The target was a DUF6894 domain-containing protein from Bradyrhizobium.

Target sequence: MPLYFFRIRNGRYSGCADQASEFADRDLAWKEMTNVCADMAAGIARKLQENSEWNMELLDEAKEPVFRIRITSETFE

Starting nanobody, numbered sequentially rather than by an antibody scheme: QLQLVESGGGLVQAGGSLRLSCTASGRVSNAGWFRQGPGKEREFVASIIISFGITYYADSVKGRFTISRDNAKNTLYLQMNSLKSEDTAVYYCAKAFDGGPGDDGVIDFDSDVWGKGTRVTVSS

A model of the two together, with the target as the first chain:
């Protein structure tokens, strides 16, 4: 089965998986990523600081991004 | 409804190793371990985003403890090596709400989804 990696980028607490995950295709991997994002949404929102961003990325076997969810906060004058 | 059951605690000599397990009764996407030693406040130990395999560790255990998962068994593991007397605690498995510590270094664990705990005693 195809292999994928996940990466989170939220500043100093970013992380990338050491081991790949197997999914039948990228659409199934995307679906799992959105499920995880939904499960963590309240925690992400509570920790999202002004003018910041939080990134969740699906990477292919070569560790190139194929999907990204980006959550940002912006301050306006 | 979601239940987390820890096992694998026991008595071990300093410098030794022990492996804790946590089995979930249902889906959990983000979970980890915290511990409470005698007369101490609860302390974050390690967490993992289960589907992702992304791990986070408290500074006090980095390099000595490894969190991992077996998705087929719906189980998390905490491999504890080079144990010290200060590692003596009740270890709890808990569901986490976020993808890791924020800039403040705090992980949100769900206070309603914790295991019963497993006792680890490290003797000199």
């Amino acid at each position: 089965m195809p292999l994928y990696f996940f990466r989170i980028r939220n500043g100093r607490y970013s992380g990338c998986a050491d081991q790949a995950s197997e999914f039948a295709d990228r659409d199934l991997a995307w679906k799992e990523m959105t499920n995880v994002c939904a499960d963590m949404a309240a925690g992400i929102a509570r920790k999202l600081q002004e003018n910041s961003e939080w990134n969740m990325e699906l990477l292919d076997e070569a560790k190139e991004p194929v999907f990204r969810i980006r959550i940002t906060s912006e301050t306006f004058e | 409804q979601l239940q987390l059951v820890e096992s694998g605690g026991g008595l071990v000599q300093a410098g030794g190793s022990l492996r804790l397990s946590c089995t979930a009764s249902g889906r959990v996407s983000n979970a980890g371990w915290f511990r409470q030693g005698p007369g101490k406040e609860r302390e974050f130990v390690a967490s993992i985003i289960i589907s992702f395999g992304i791990t986070y560790y408290a500074d006090s255990v980095k390099g000595r403890f490894t969190i991992s998962r077996d998705n087929a068994k719906n189980t998390l593991y905490l491999q504890m090596n080079s144990l010290k007397s200060e590692d003596t605690a009740v270890y709890y498995c808990a569901k986490a709400f976020d993808g890791g510590p924020g800039d403040d270094g705090v992980i949100d664990f769900d206070s309603d989804v914790w295991g019963k705990g497993t006792r680890v005693t490290v003797s000199s």

All structures and binding effects here are computed predictions that experiments would have to confirm.

## Variant 1: I54L, G99F

In the starting binder, the first reference, I54 lay against target F6, R7, I8 and G15 through A17, while G99 only grazed target I8 and M40. Together, I54L and G99F were predicted to be helpful, and this variant became the reference. L54 kept all those contacts except R7, and F99 packed against target I8 and Y13. The ring plausibly buried nonpolar surface that glycine left open, though neither mutation was tested alone.

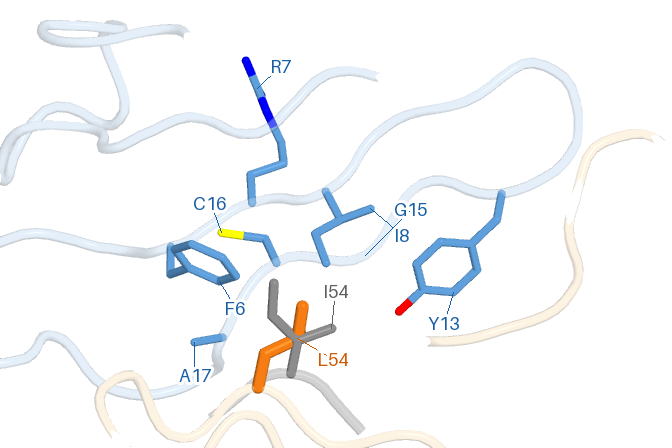
I54L, with the old side chain in gray, the new in orange, and target residues including F6, I8 and C16 in blue. Dashes in these pictures mark polar contacts in a single prediction; only those that persist from model to model count as bonds in the text.

## Variant 2: L54T, F97Y, D103N

Binder L54 covered the target strands around I8 and C16, F97 skimmed the target helix, and D103 met target Q49 and formed a backbone hydrogen bond with R12. The combination was predicted to be very harmful. T54 retained only target A17, Y97 rested on target G43, and N103 scarcely reached target R12. Uncovering the strands may have contributed, as may the lost salt bridge between binder D108 and target R46.

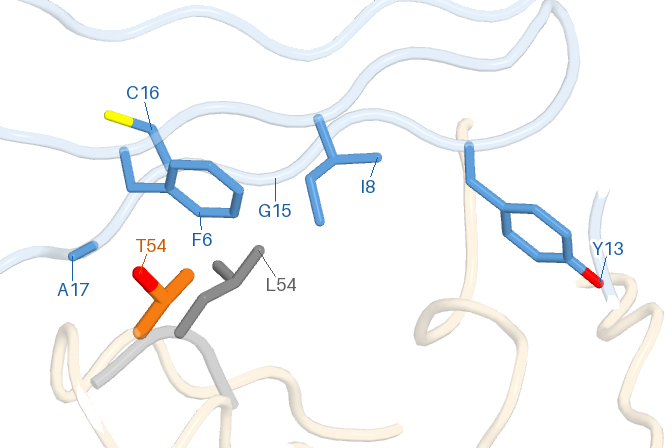
L54T beside target F6, I8, C16 and A17.

## Variant 3: L54N, D104S

These mutations replaced binder L54, on the target strands, and D104, which brushed target K47. They were predicted to be harmless but no improvement, so the reference stood. In a shifted pose, N54 hydrogen-bonded to the backbone of target F6 and touched C16, while binder K95 paired with target D39. New polar contacts may have offset the lost packing.

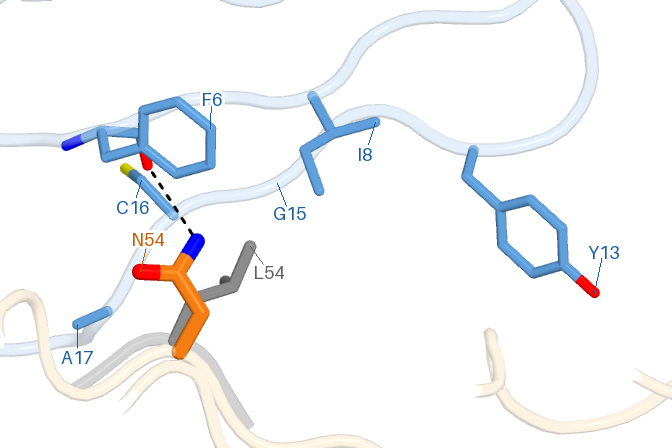
L54N with target F6, I8 and C16.

## Variant 4: F52I, D103W

Binder F52 sat among target F6, F23, E32, M33, V36 and L58, and D103 contacted target R12 and Q49. Replacing both was predicted to be harmful. I52 reached only target F6, although W103 spread over a patch including target N10, K47 and W54. Added contact elsewhere apparently could not repay underfilling a largely hydrophobic pocket.

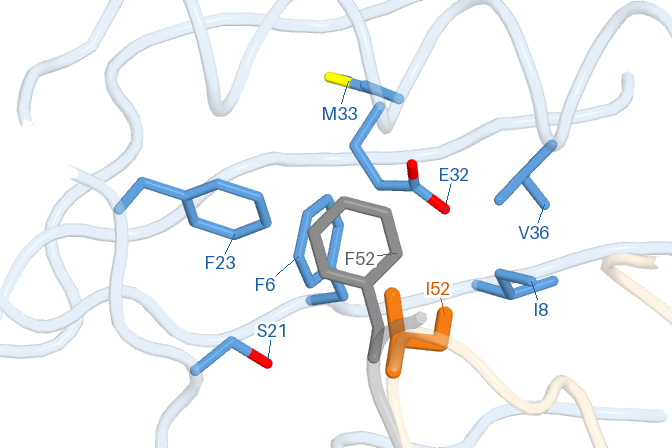
F52I among target F6, F23, M33 and V36.

## Variant 5: L54M, P101L

While binder L54 packed against the target strands, P101 made only glancing contact with target N10, Y13 and K47. This pair was predicted to be strongly harmful. M54 kept leucine's partners and L101 packed against target Y13, so local packing did not explain the result. Removing proline may have altered the loop, since binder V106 and D108 lost their respective bonds to target K47 and R46.

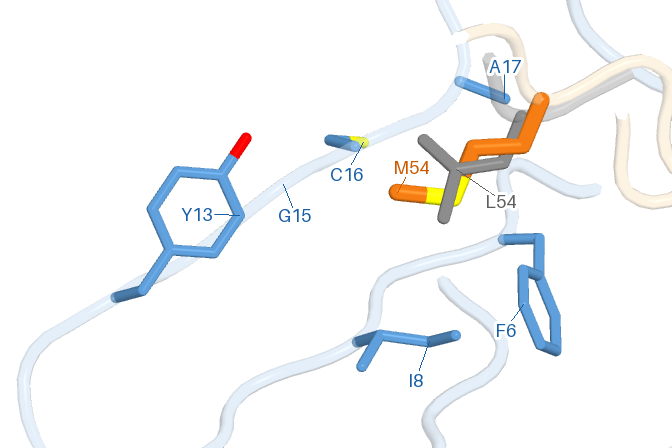
L54M against target F6, I8, G15 and C16.

## Variant 6: R27N, L54V, G100D, D104Y

Binder R27 formed salt bridges with target E32 and D39, L54 covered the strands, and G100 and D104 grazed target K47. The four mutations were predicted to be very harmful. The pose moved, leaving N27 and Y104 without stable partners and V54 with only target F6 and A17. D100 paired with target R12, probably too little to replace the lost salt bridges and packing.

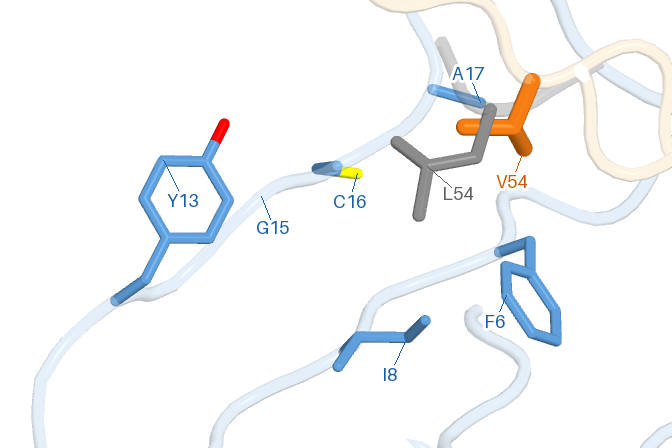
L54V near target F6, I8 and A17.

## Variant 7: I49E, L54F

Binder I49 touched the nonpolar target residues F6, V36 and M40, next to L54 on the strands. A strongly harmful effect was predicted for I49E with L54F. E49 kept only target V36, whereas F54 kept leucine's contacts and added target Y13, which binder F99 lost. Burying a carboxylate is costly and offered one likely explanation; competition between the rings offered another.

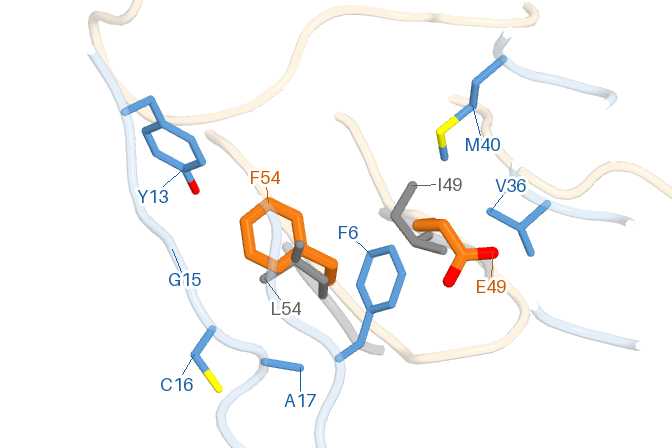
I49E and L54F with target F6, Y13, V36 and M40.

## Variant 8: D98F, G100P, V106D

All three binder positions faced target K47: D98 through a salt bridge, G100 through a light touch, and V106 through a backbone hydrogen bond. The mutations were predicted to be helpful and were carried into the new reference. F98 packed against target I44, K47 and W54, P100 met target Y13, and D106 took over the salt bridge to K47. The loop seemed to gain hydrophobic contact without giving up charge pairing, and proline may have stiffened it.

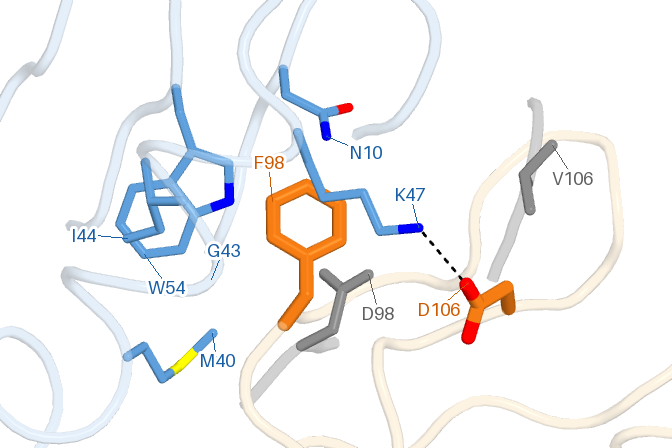
D98F and V106D around target I44, K47 and W54.

## Variant 9: F99L, D106E, D108V

In the reference, binder F99 lay against target I8 and Y13, while D106 and D108 paired with target K47 and R46, respectively. Changing all three was predicted to be very harmful. L99 moved to target G43, I44, K47 and W54, E106 had no lasting contact, and V108 leaned on target K47. Losing both salt bridges to this basic stretch of helix was a likely cause.

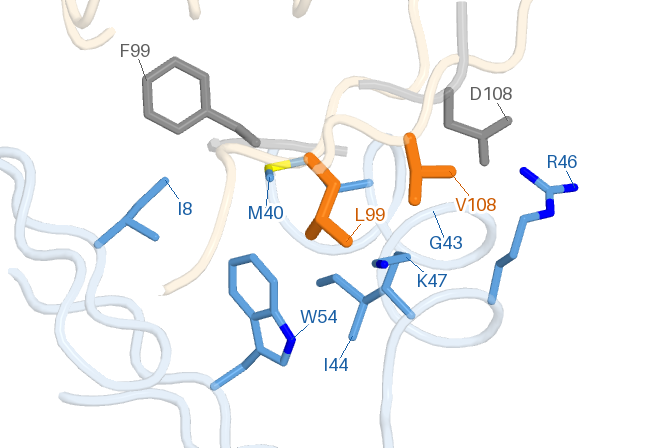
F99L and D108V with target I8, I44, R46 and K47.

## Variant 10: N30L, L54W, D108I

Binder N30 brushed target M40, L54 covered the strands, and D108 paired with target R46. This variant was predicted to be severely harmful. L30 packed against target M40, and the new tryptophan reached target Q19 but gave up G15 and C16. I108 found no partner. The missing salt bridge, the bulk at binder position 54, or both may have been responsible.

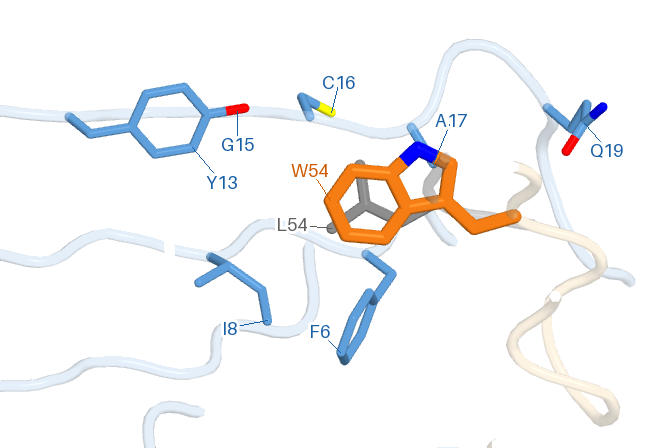
L54W beside target F6, I8, A17 and Q19.

## Variant 11: N30V, G53N, G102D, D110E

Binder N30 and G53 lightly touched target M40 and A17, respectively, and G102 and D110 had no stable contacts. Predicted to be helpful, the set became the reference. V30 packed against target M40 and D102 added a salt bridge to target K47, while N53 remained marginal and E110 stayed free. A nonpolar group beside methionine and an acid beside lysine were the likeliest contributors, although neither was isolated.

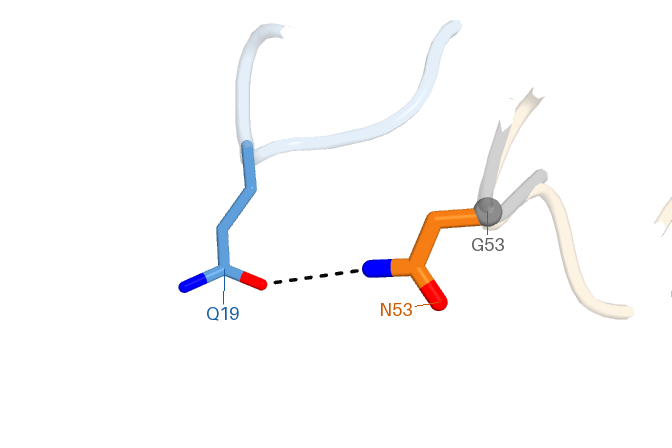
G53N near target Q19.

## Variant 12: S29R, V30L, N53Q, D108E

Binder S29 touched target V36 and hydrogen-bonded to D39, V30 met target M40, N53 skimmed target A17 and Q19, and D108 paired with target R46. The mutations were predicted to be harmless, without enough benefit to be kept. R29 formed salt bridges with target E32 and D39, L30 stayed on M40, and Q53 hydrogen-bonded to target S21. Gains and losses seemed to cancel, as binder R27 lost target D39 and E108 hardly reached R46.

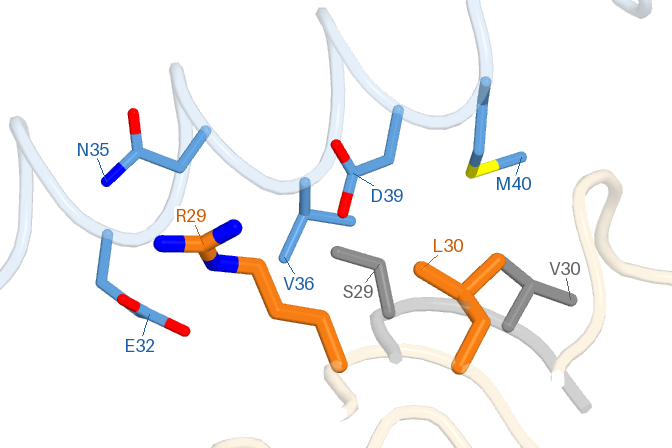
S29R and V30L facing target E32, V36, D39 and M40.

## Variant 13: T55M, P101D, S111A

Binder T55 only grazed target Y13, and neither P101 nor S111 touched the target consistently. Mutating them was predicted to be highly harmful. None of the new residues made stable contact, so direct interactions gave no explanation. An indirect change in loop shape was possible, since binder R27 lost target D39 and binder F98 lost target I44.

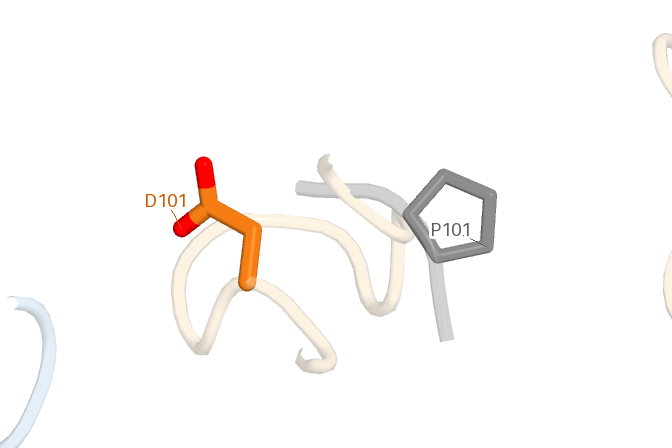
P101D, with the old binder overlaid on the new pose and no target residue near enough to draw.

## Variant 14: I49V, F99L, D106E

Binder I49 contacted target I8 and V36, F99 rested on target Y13, and D106 paired with target K47. These chemically conservative mutations were predicted to be harmful. V49 touched target F6 and V36, L99 moved to target M40, and E106 lost the salt bridge. Binder F98 also left target I44, K47 and W54, suggesting that the loop's fit depended on side-chain shape and length as well as charge.

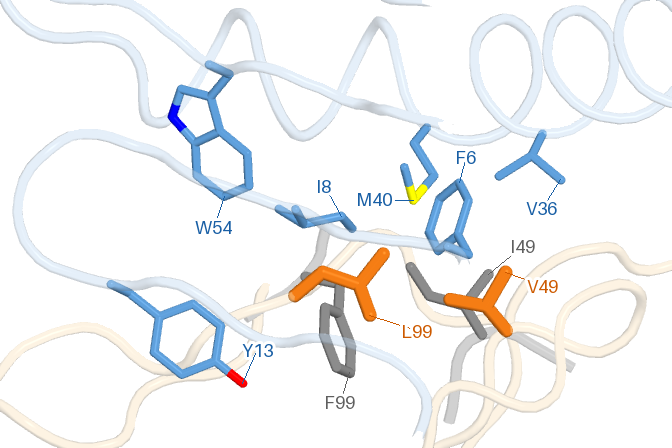
I49V and F99L among target F6, Y13, V36 and M40.

## Variant 15: R27K, F52R, L54F

Binder R27 paired with target E32 and D39, F52 packed against target F6, M33 and V36, and L54 covered target I8, C16 and A17. The replacements were predicted to be very harmful. The complex could not be modelled reliably, so new contacts could not be assigned. Placing arginine's charge in a hydrophobic pocket was a plausible cause on chemical grounds alone.

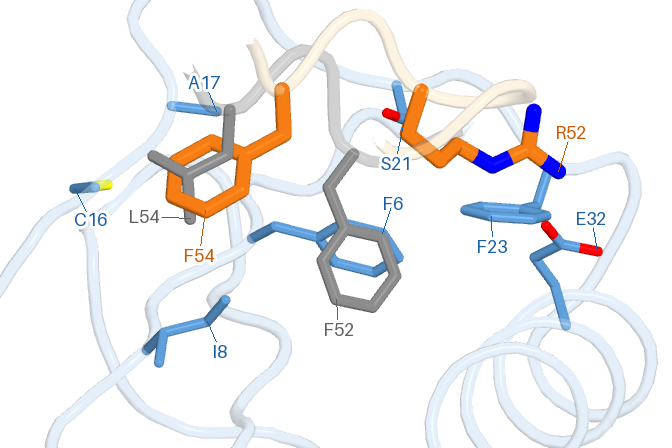
F52R and L54F with target F6, I8, F23 and E32.

## Variant 16: I49W, F52Y, N53H

Binder I49 and F52 shared the target surface formed by F6, I8, M33 and V36, and N53 skirted target A17 and Q19. Enlarging all three was predicted to be harmful. W49 extended to target M40, W54 and M56, Y52 lost M33 but reached target F23 and L58, and H53 met Q19. Binder D102, D106 and D108 lost their original salt bridges, although others formed. The extra bulk may have disturbed that charged network.

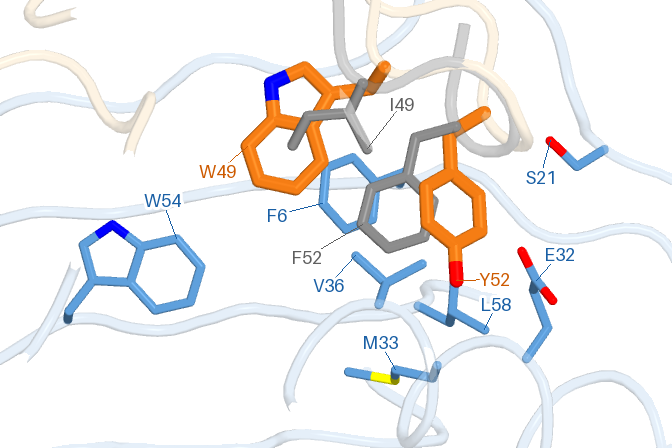
I49W and F52Y among target F6, M33, V36 and W54.

## Variant 17: F52M, L54F, F97R, F98L

Binder F52 occupied the pocket, L54 covered the strands, F97 skimmed the helix, and F98 packed against target G43, I44, K47 and W54. A harmful effect was predicted for the four mutations. M52 and F54 touched more of the target, but L98 lost target W54 and R97 made little contact. The smaller side chain at 98 may have mattered, along with the broken salt bridge from binder D102 to target K47.

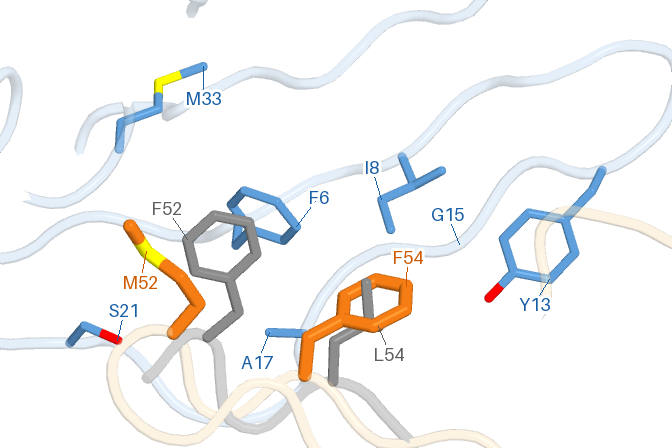
F52M and L54F beside target F6, Y13, S21 and M33.

## Variant 18: F52P, Y56N, D108K

Binder F52 lay against target F6, M33 and V36, Y56 against target Y13, and D108 paired with target R46. This combination was predicted to be strongly harmful. The binder shifted, P52 and N56 kept only faint contacts, and K108 had none that lasted. Removing two aromatic rings and reversing a charge near arginine could each have contributed.

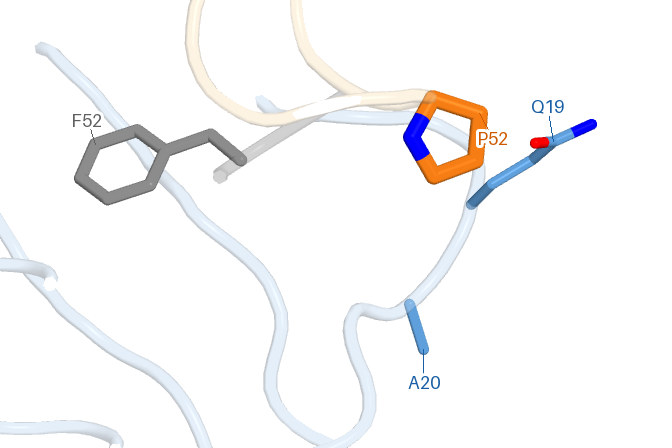
F52P near target Q19 and A20, with the old binder overlaid on the new pose.

## Variant 19: P101D, S111A

Binder P101 and S111, both without stable target contacts, were mutated as in variant 13, this time keeping T55. The pair was predicted to be harmful, though less so than with T55M, suggesting that methionine had added its own cost. Neither new residue engaged the target, yet binder F98 lost target I44 and K47, and binder R27 lost target D39. P101 may have helped hold the loop in shape, as every variant replacing it fared worse.

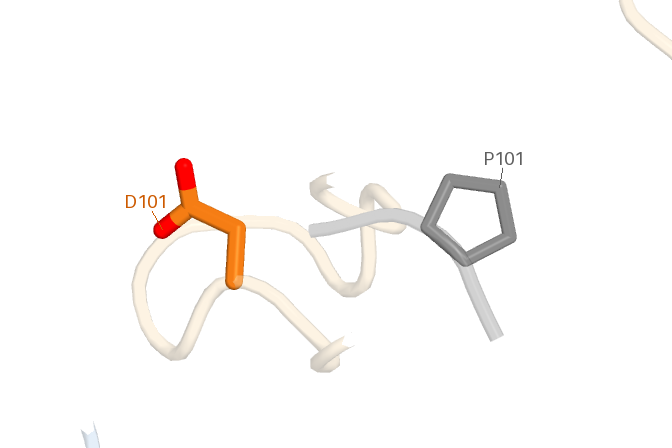
P101D after overlaying the old binder on the new pose, with no target residue close enough to show.

## What the predictions favored

The best design was variant 11, which carried N30V, G53N, I54L, D98F, G99F, G100P, G102D, V106D and D110E. It was predicted to be far better than the start, with a confidently modelled interface.

Final sequence: QLQLVESGGGLVQAGGSLRLSCTASGRVSVAGWFRQGPGKEREFVASIIISFNLTYYADSVKGRFTISRDNAKNTLYLQMNSLKSEDTAVYYCAKAFFFPPDDDGDIDFESDVWGKGTRVTVSS

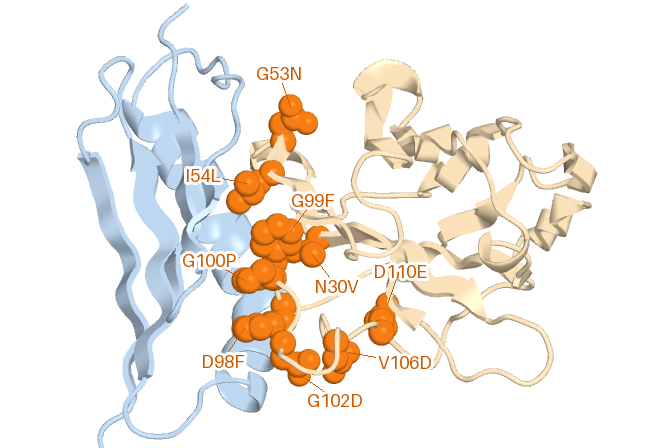
The final complex, with the target in pale blue, the binder in pale orange and side chains changed from the start as orange spheres.

The predictions favored a fitted hydrophobic center, although mutations always came in groups and individual roles remain inferences. Binder F52 supplied a ring for target F6, M33 and V36, and binder F98 another for target I44, K47 and W54. Binder Y56, F99 and P100 gathered around target Y13. Medium-sized aliphatic residues suited binder positions 30, 49 and 54, facing target M40, V36 and I8, though a hydrogen-bonding asparagine at 54 was tolerated in one variant.

Around that center, the predictions favored complementary polar groups: binder R27 for target E32 and D39, supported by hydrogen bonds from binder S29 and S51, and aspartates at binder positions 102, 106 and 108 for target K47 and R46. They disfavored variants that put charge at binder position 49 or 52, replaced the rings at 52, 98 or 99, placed an aromatic residue at 54, removed the acid at 108, or gave up P101. Extra contact from a larger side chain was no advantage when existing packing or salt bridges were lost along with it.